User: The target is methylated-DNA--[protein]-cysteine S-methyltransferase: MTQFQQLCYQTLKNKVPAGTVITYGGLAKLIGNPKAFRAVGSAMNKNPFAPAIPCHRVVKSNGDLGGFAYDISLKIKRLQAEGVSVENGKIVNFQSICL

The starting nanobody, numbered sequentially along its chain: EVQLLESGGGLVQAGDSLRLSCAASGRISNDLAMGWFRQAPGKEREFVAAIFLIGGVTYYADSVKGRFTISRDNAKNTVYLQMNSLKPEDTAIYYCAAYYFDGKRVDLSPSAFDYWGQGTQVTVSS

Here is the predicted structure of the unmutated complex.
Amino acid sequence: MTQFQQLCYQTLKNKVPAGTVITYGGLAKLIGNPKAFRAVGSAMNKNPFAPAIPCHRVVKSNGDLGGFAYDISLKIKRLQAEGVSVENGKIVNFQSICL
Amino acid sequence: EVQLLESGGGLVQAGDSLRLSCAASGRISNDLAMGWFRQAPGKEREFVAAIFLIGGVTYYADSVKGRFTISRDNAKNTVYLQMNSLKPEDTAIYYCAAYYFDGKRVDLSPSAFDYWGQGTQVTVSS
């Protein structure tokens, strides 16, 4: 596991609590590399600790759930279990729950 | 390589608590996973709990969820198993175990763990 992956997972677990979401770019910014949003996406796809490392909370900047998730229905279920509403592949009230 | 030393076992009554400790020594690195297994008489060794250094990620067997808590002391290379609400069914030899995680898939089977302590007996009387 690369140092970049470890930083993504630790930051995501520590800074993005249940009931909130963050964008790929937002997580890249939090780890100090704001242009690395594609590498963040790759780290989410490779996450061996789902759902304990909550990659399901990482979404696109427009509130779409994103194309990096291999199982979109599981991502929706995990978000809904945390009190996050999803309609038509989008986060409901995105602006109020996005970090 | 890693050496593991368990402590904290004993005889207690149902409903009591115990805390097991596992001190690790040797080559300790960020990719080390540590956990607890148990073996009751006449049964196979079964997974109880594990902790990974990455993000403090923890896993529990369904039979112990909500009753047992695994934690570690970063400074002492020591892992703890806090066992609350003990039942006679928890009676077993408890083994500390470890392996170096490759970052791909979490494997909690006994065969994935390369290093084992000698075990500590926990006996829960009714």

Expert: The structures are modeled, and every effect on binding is predicted from them rather than measured.

User: If F52L+G56D+V106P were made in the nanobody, would binding suffer?

Expert: Yes, it is predicted to suffer. In the parent sequence, binder Phe52 (CDR2) and Val106 (CDR3) rest against target Phe49, while the binder's Gly56 backbone hydrogen-bonds to target Lys13. The new design has no reliable placement, so contacts cannot show which swap is responsible.

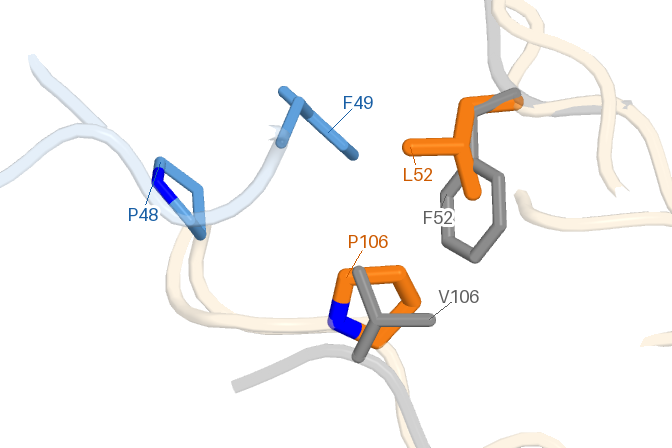
V106P and F52L overlaid on the parent pose near target Pro48 and Phe49, with old side chains gray, new ones orange and target residues blue. The close-ups each come from a single predicted structure, whose polar contacts are dashed; some don't hold up in repeat predictions, and the text doesn't count them.

User: Does F52Y+F101T+R105L impair binding?

Expert: Yes, predicted binding is impaired. Both binder phenylalanines contact target Phe49, and Phe101 also meets target Pro48; binder Arg105 has no steady partner. Adding hydroxyls and removing a ring may suit this nonpolar patch poorly, though the new contacts are uncertain.

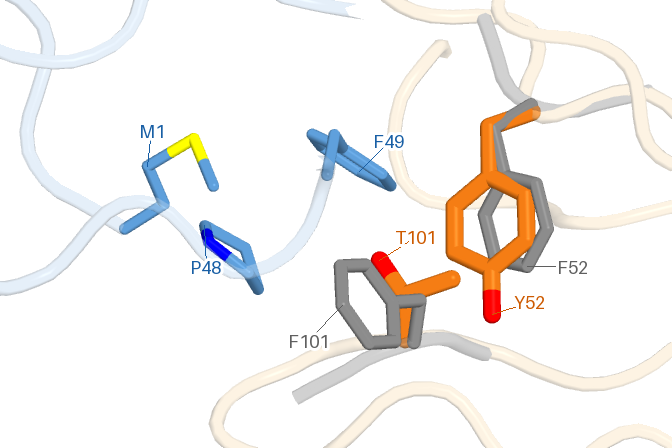
F101T and F52Y overlaid on the parent pose beside target Met1, Pro48 and Phe49.

User: Evaluate the effect of V57L+F101I on affinity.

Expert: Computed affinity decreases. Binder Val57 lies against target Phe49 and Ile53. Both swaps stay hydrophobic, suggesting that shape matters too, but no dependable pose confirms it.

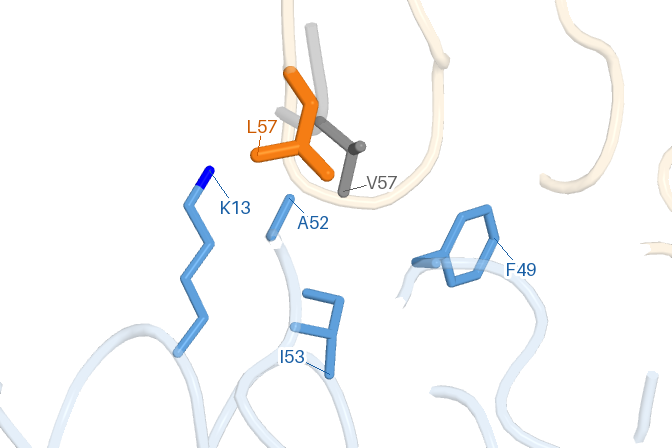
V57L with target Lys13, Phe49, Ala52 and Ile53.

User: G56D alone: good idea or bad idea for binding?

Expert: Good idea, predicted affinity rises, and this becomes the parent sequence. Binder Gly56's backbone hydrogen bond to target Lys13 gives way to a glancing contact from Asp56. Attraction between their opposite charges may explain the gain.

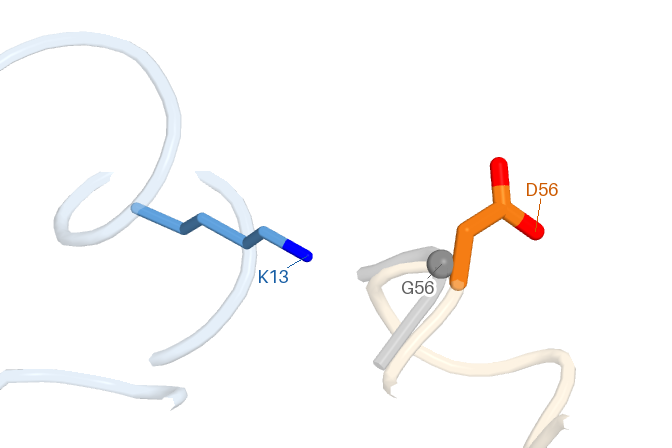
G56D beside target Lys13.

User: Would binding suffer with G55K+D102L?

Expert: Yes, severely, in the prediction. Binder Gly55 hydrogen-bonds through its backbone to target Lys13, and binder Asp102 grazes target Met1. The added lysine might repel target Lys13, but the pose is unresolved and either swap could contribute.

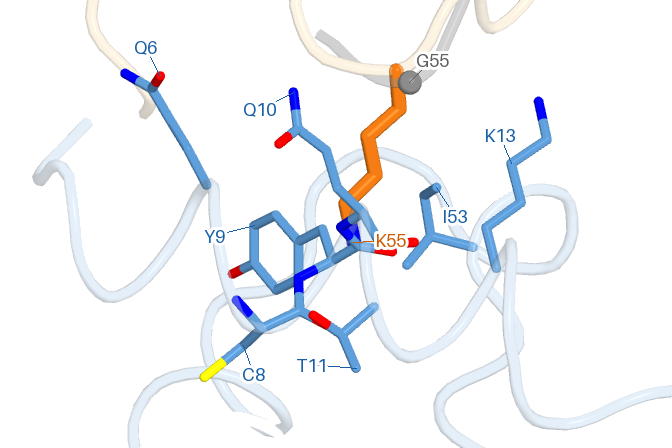
G55K overlaid on the parent pose near target Gln6, Tyr9, Gln10 and Lys13.

User: Does V57T impair binding?

Expert: Yes, modeled binding weakens. Threonine resembles valine in shape but would bring a hydroxyl toward target Phe49 and Ile53. No clear pose emerges, so a preference for a nonpolar side chain here is an inference.

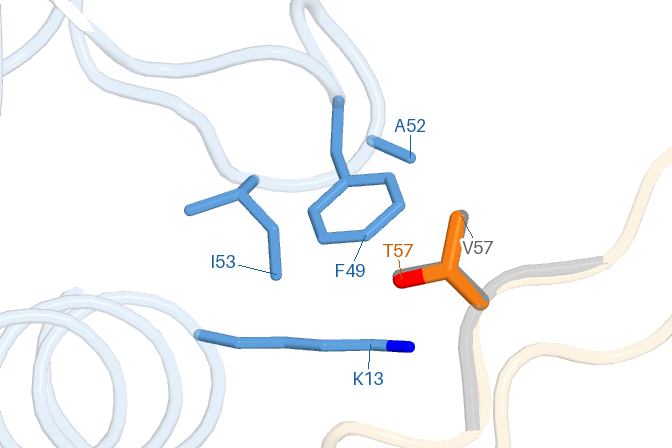
V57T overlaid on the parent pose near target Phe49, Ala52 and Ile53.

User: Evaluate the effect of G55T.

Expert: Predicted affinity increases, and the swap is kept. Binder residue 55 trades its backbone hydrogen bond to target Lys13 for packing against target Phe49. Binder Ile54 also gains a backbone hydrogen bond to target Gln10, and binder Val57 now meets target Lys13. A small branched side chain probably fills space that glycine leaves empty.

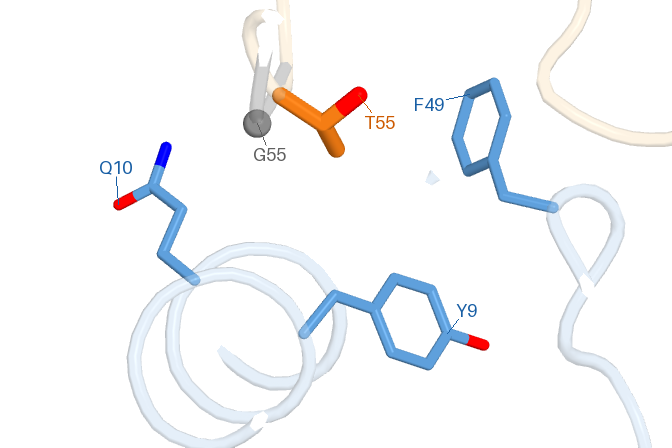
G55T with target Tyr9, Gln10 and Phe49.

User: D56Q+G103F: good idea or bad?

Expert: Bad idea; computed binding drops sharply. Binder Asp56 lightly touches target Lys13, and binder Gly103 skims target Met1 and Pro48. Lost charge attraction or crowding by the ring could be responsible, but there is no trustworthy pose to distinguish them.

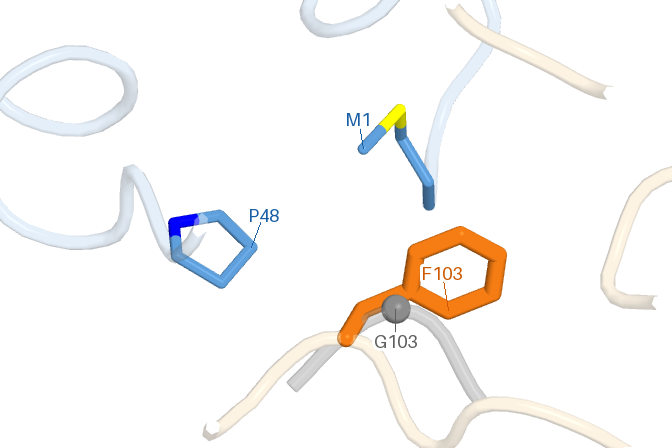
G103F beside target Met1 and Pro48.

User: If G103P were made, would binding suffer?

Expert: Yes, it is expected to. Binder Pro103 packs against target Met1, which glycine only brushes, so the contacts don't explain the loss. CDR3 may need glycine's backbone freedom here.

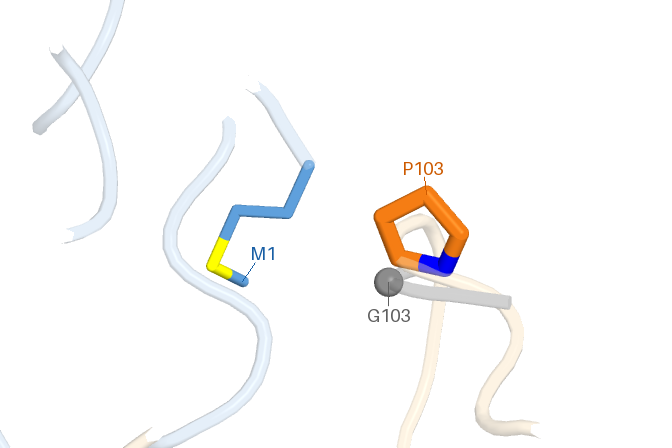
G103P beside target Met1.

User: Does F101M impair binding?

Expert: Yes, predicted binding is greatly impaired. Binder Phe101 sits against target Pro48 and Phe49, and with methionine the nanobody finds no convincing placement. A flexible chain probably cannot replace the flat ring against those two cyclic residues.

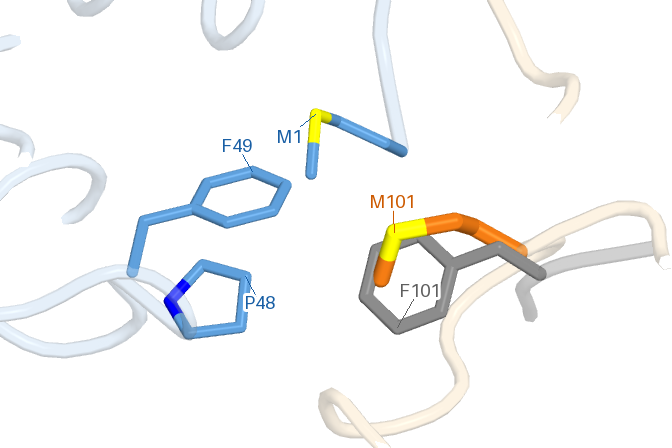
F101M with target Met1, Pro48 and Phe49.

User: Evaluate the effect of F52W+I54E+F101Y.

Expert: Modeled affinity decreases steeply. All three original binder residues contact target Phe49, with Ile54 also reaching target Met1 and Gln6. Extra bulk, charge or polarity could disrupt this cluster, though the new arrangement is uncertain.

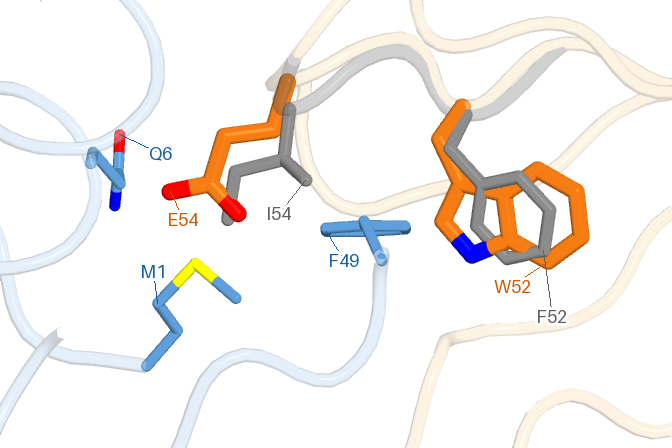
I54E and F52W overlaid on the parent pose near target Met1, Gln6 and Phe49.

User: I28T+T55V+V106P: good idea or bad?

Expert: Good idea, expected affinity rises, and all three enter the parent sequence. Binder Val55 keeps threonine's contact with target Phe49 and adds the target's helical Gln6, Tyr9 and Gln10. Binder Pro106 likewise keeps target Phe49 and adds Pro48, while binder residue 28 in CDR1 has no stable contact either way. Broader packing plausibly helps, but no swap can be credited alone.

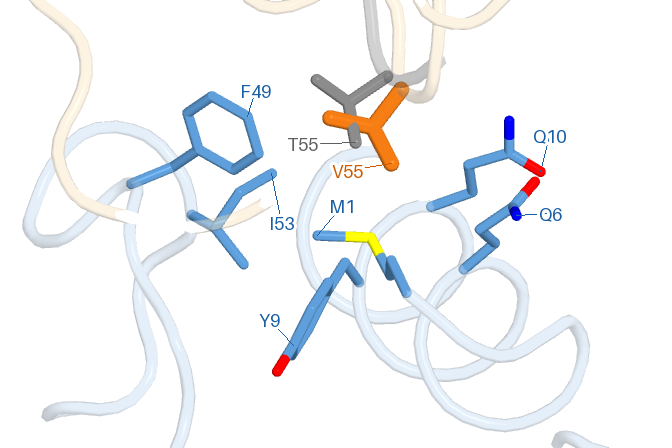
T55V among target Gln6, Tyr9, Gln10 and Phe49.

User: Would binding suffer with F52L+V55N+F101L?

Expert: Yes, the predicted loss is large. The binder gives up two rings that meet target Phe49, and the valine against the target helix turns polar. Packing probably deteriorates, although the new contacts cannot be assigned.

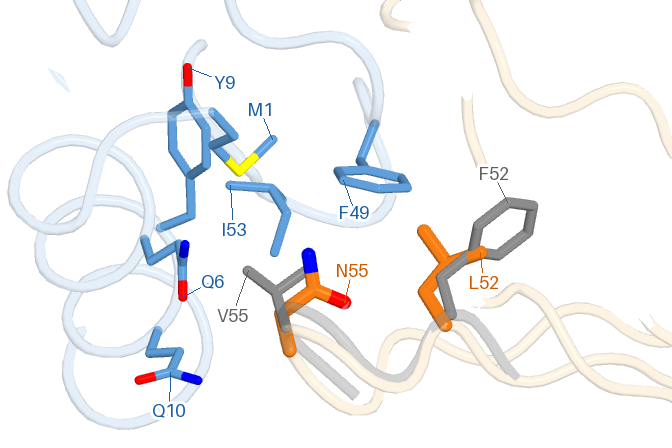
V55N and F52L overlaid on the parent pose near target Gln6, Tyr9, Gln10 and Phe49.

User: Does Y99R impair binding?

Expert: No, computed binding is about the same, and the parent sequence stays. Neither side chain at binder position 99 steadily touches the target. Binder Phe101 gains target Met1 while binder Pro106 loses target Pro48, perhaps an even trade.

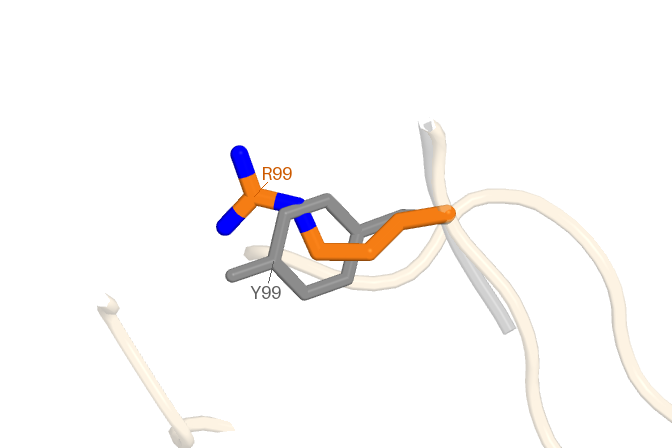
Y99R, with no target residue near enough to draw.

User: Evaluate the effect of I54R.

Expert: Predicted affinity falls sharply. Binder Arg54 hydrogen-bonds to target Gln6 and retains the backbone bond to target Gln10, but loses isoleucine's packing against target Met1 and Phe49. Binder Val55 also loses its helix contacts. The new hydrogen bond apparently cannot repay that lost packing.

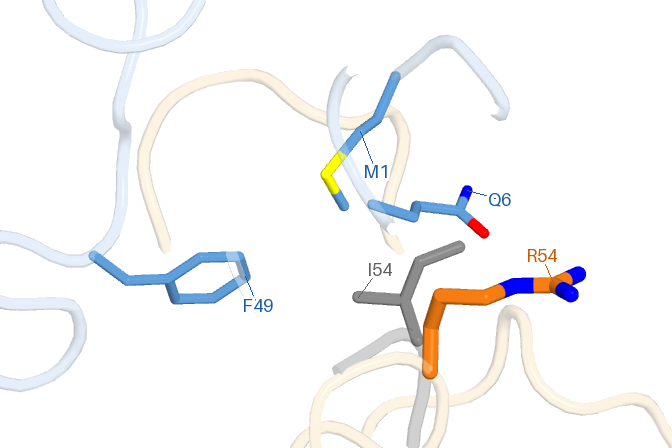
I54R with target Met1, Gln6 and Phe49.

User: V55N+Y59L: good idea or bad?

Expert: Bad idea; modeled binding drops greatly. Binder Val55 nestles against the target helix and Phe49, whereas binder Tyr59 only grazes target Phe49 and Ala52. Both designs containing Asn55 fare much worse, casting suspicion on it, but neither isolates it or yields a reliable pose.

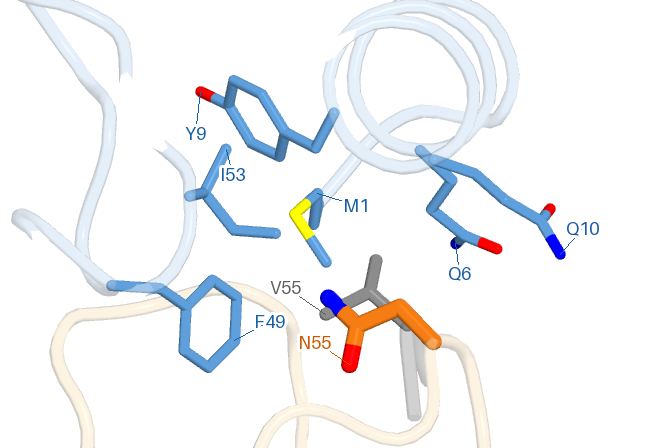
V55N among target Gln6, Tyr9, Gln10 and Phe49.

User: If Y99R+Y100R were made, would binding suffer?

Expert: No, it is actually predicted to improve, and both swaps are kept. Neither binder position holds a steady target contact before or after. Binder Val57 and Tyr59 gain packing against target Ala52 and binder Phe101 against target Met1, while binder Pro106 loses target Pro48. The benefit seems indirect, perhaps through a shift in CDR3.

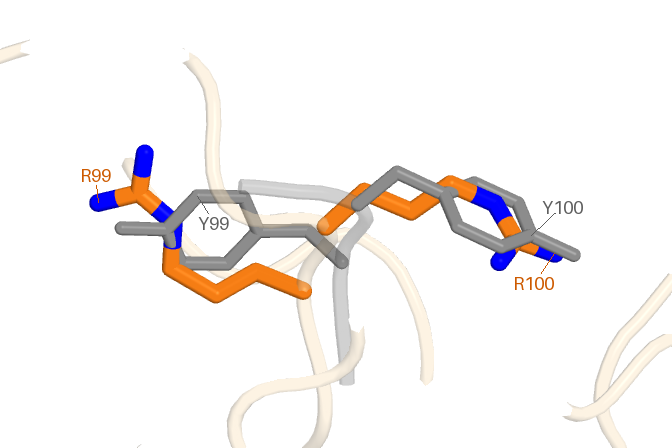
Y99R+Y100R, with no target residue near enough to draw.

User: Which design comes out best overall?

Expert: The one carrying I28T+G55V+G56D+Y99R+Y100R+V106P: EVQLLESGGGLVQAGDSLRLSCAASGRTSNDLAMGWFRQAPGKEREFVAAIFLIVDVTYYADSVKGRFTISRDNAKNTVYLQMNSLKPEDTAIYYCAARRFDGKRPDLSPSAFDYWGQGTQVTVSS

It is predicted to bind far better than the start, with moderate confidence in its interface.

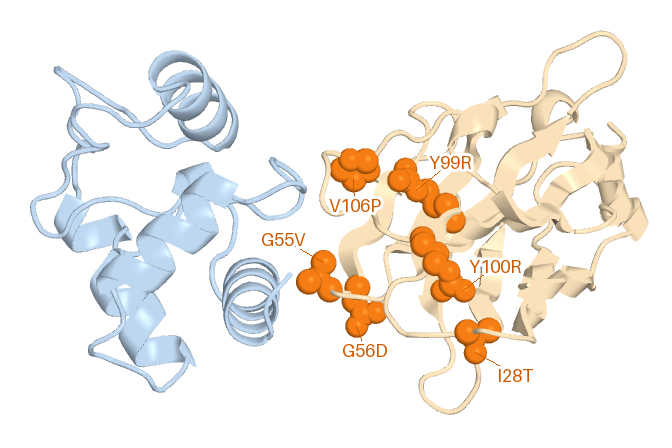
The final complex, with the target pale blue, the binder pale orange and side chains that differ from the start as orange spheres.

User: What does this target want from a binder?

Expert: The predictions favor a close-fitting hydrophobic cluster around target Phe49, extending to the target's neighboring loop residues and its helix at Gln6, Tyr9 and Gln10. On the binder, that means phenylalanine at 101, isoleucine at 54 and compact valines at 55 and 57. Phe52, Tyr59 and Pro106 complete the cluster, though their positions are never varied alone. Aspartate at 56 is favored near target Lys13, as is glycine at 103, and the arginine pair at 99 and 100 may help indirectly.

They disfavor charge at binder position 54, a hydroxyl at 57, losing the ring at 101 and proline at 103. Lysine or asparagine at 55 and replacements for Phe52 also look unfavorable, although that evidence comes only from combined swaps.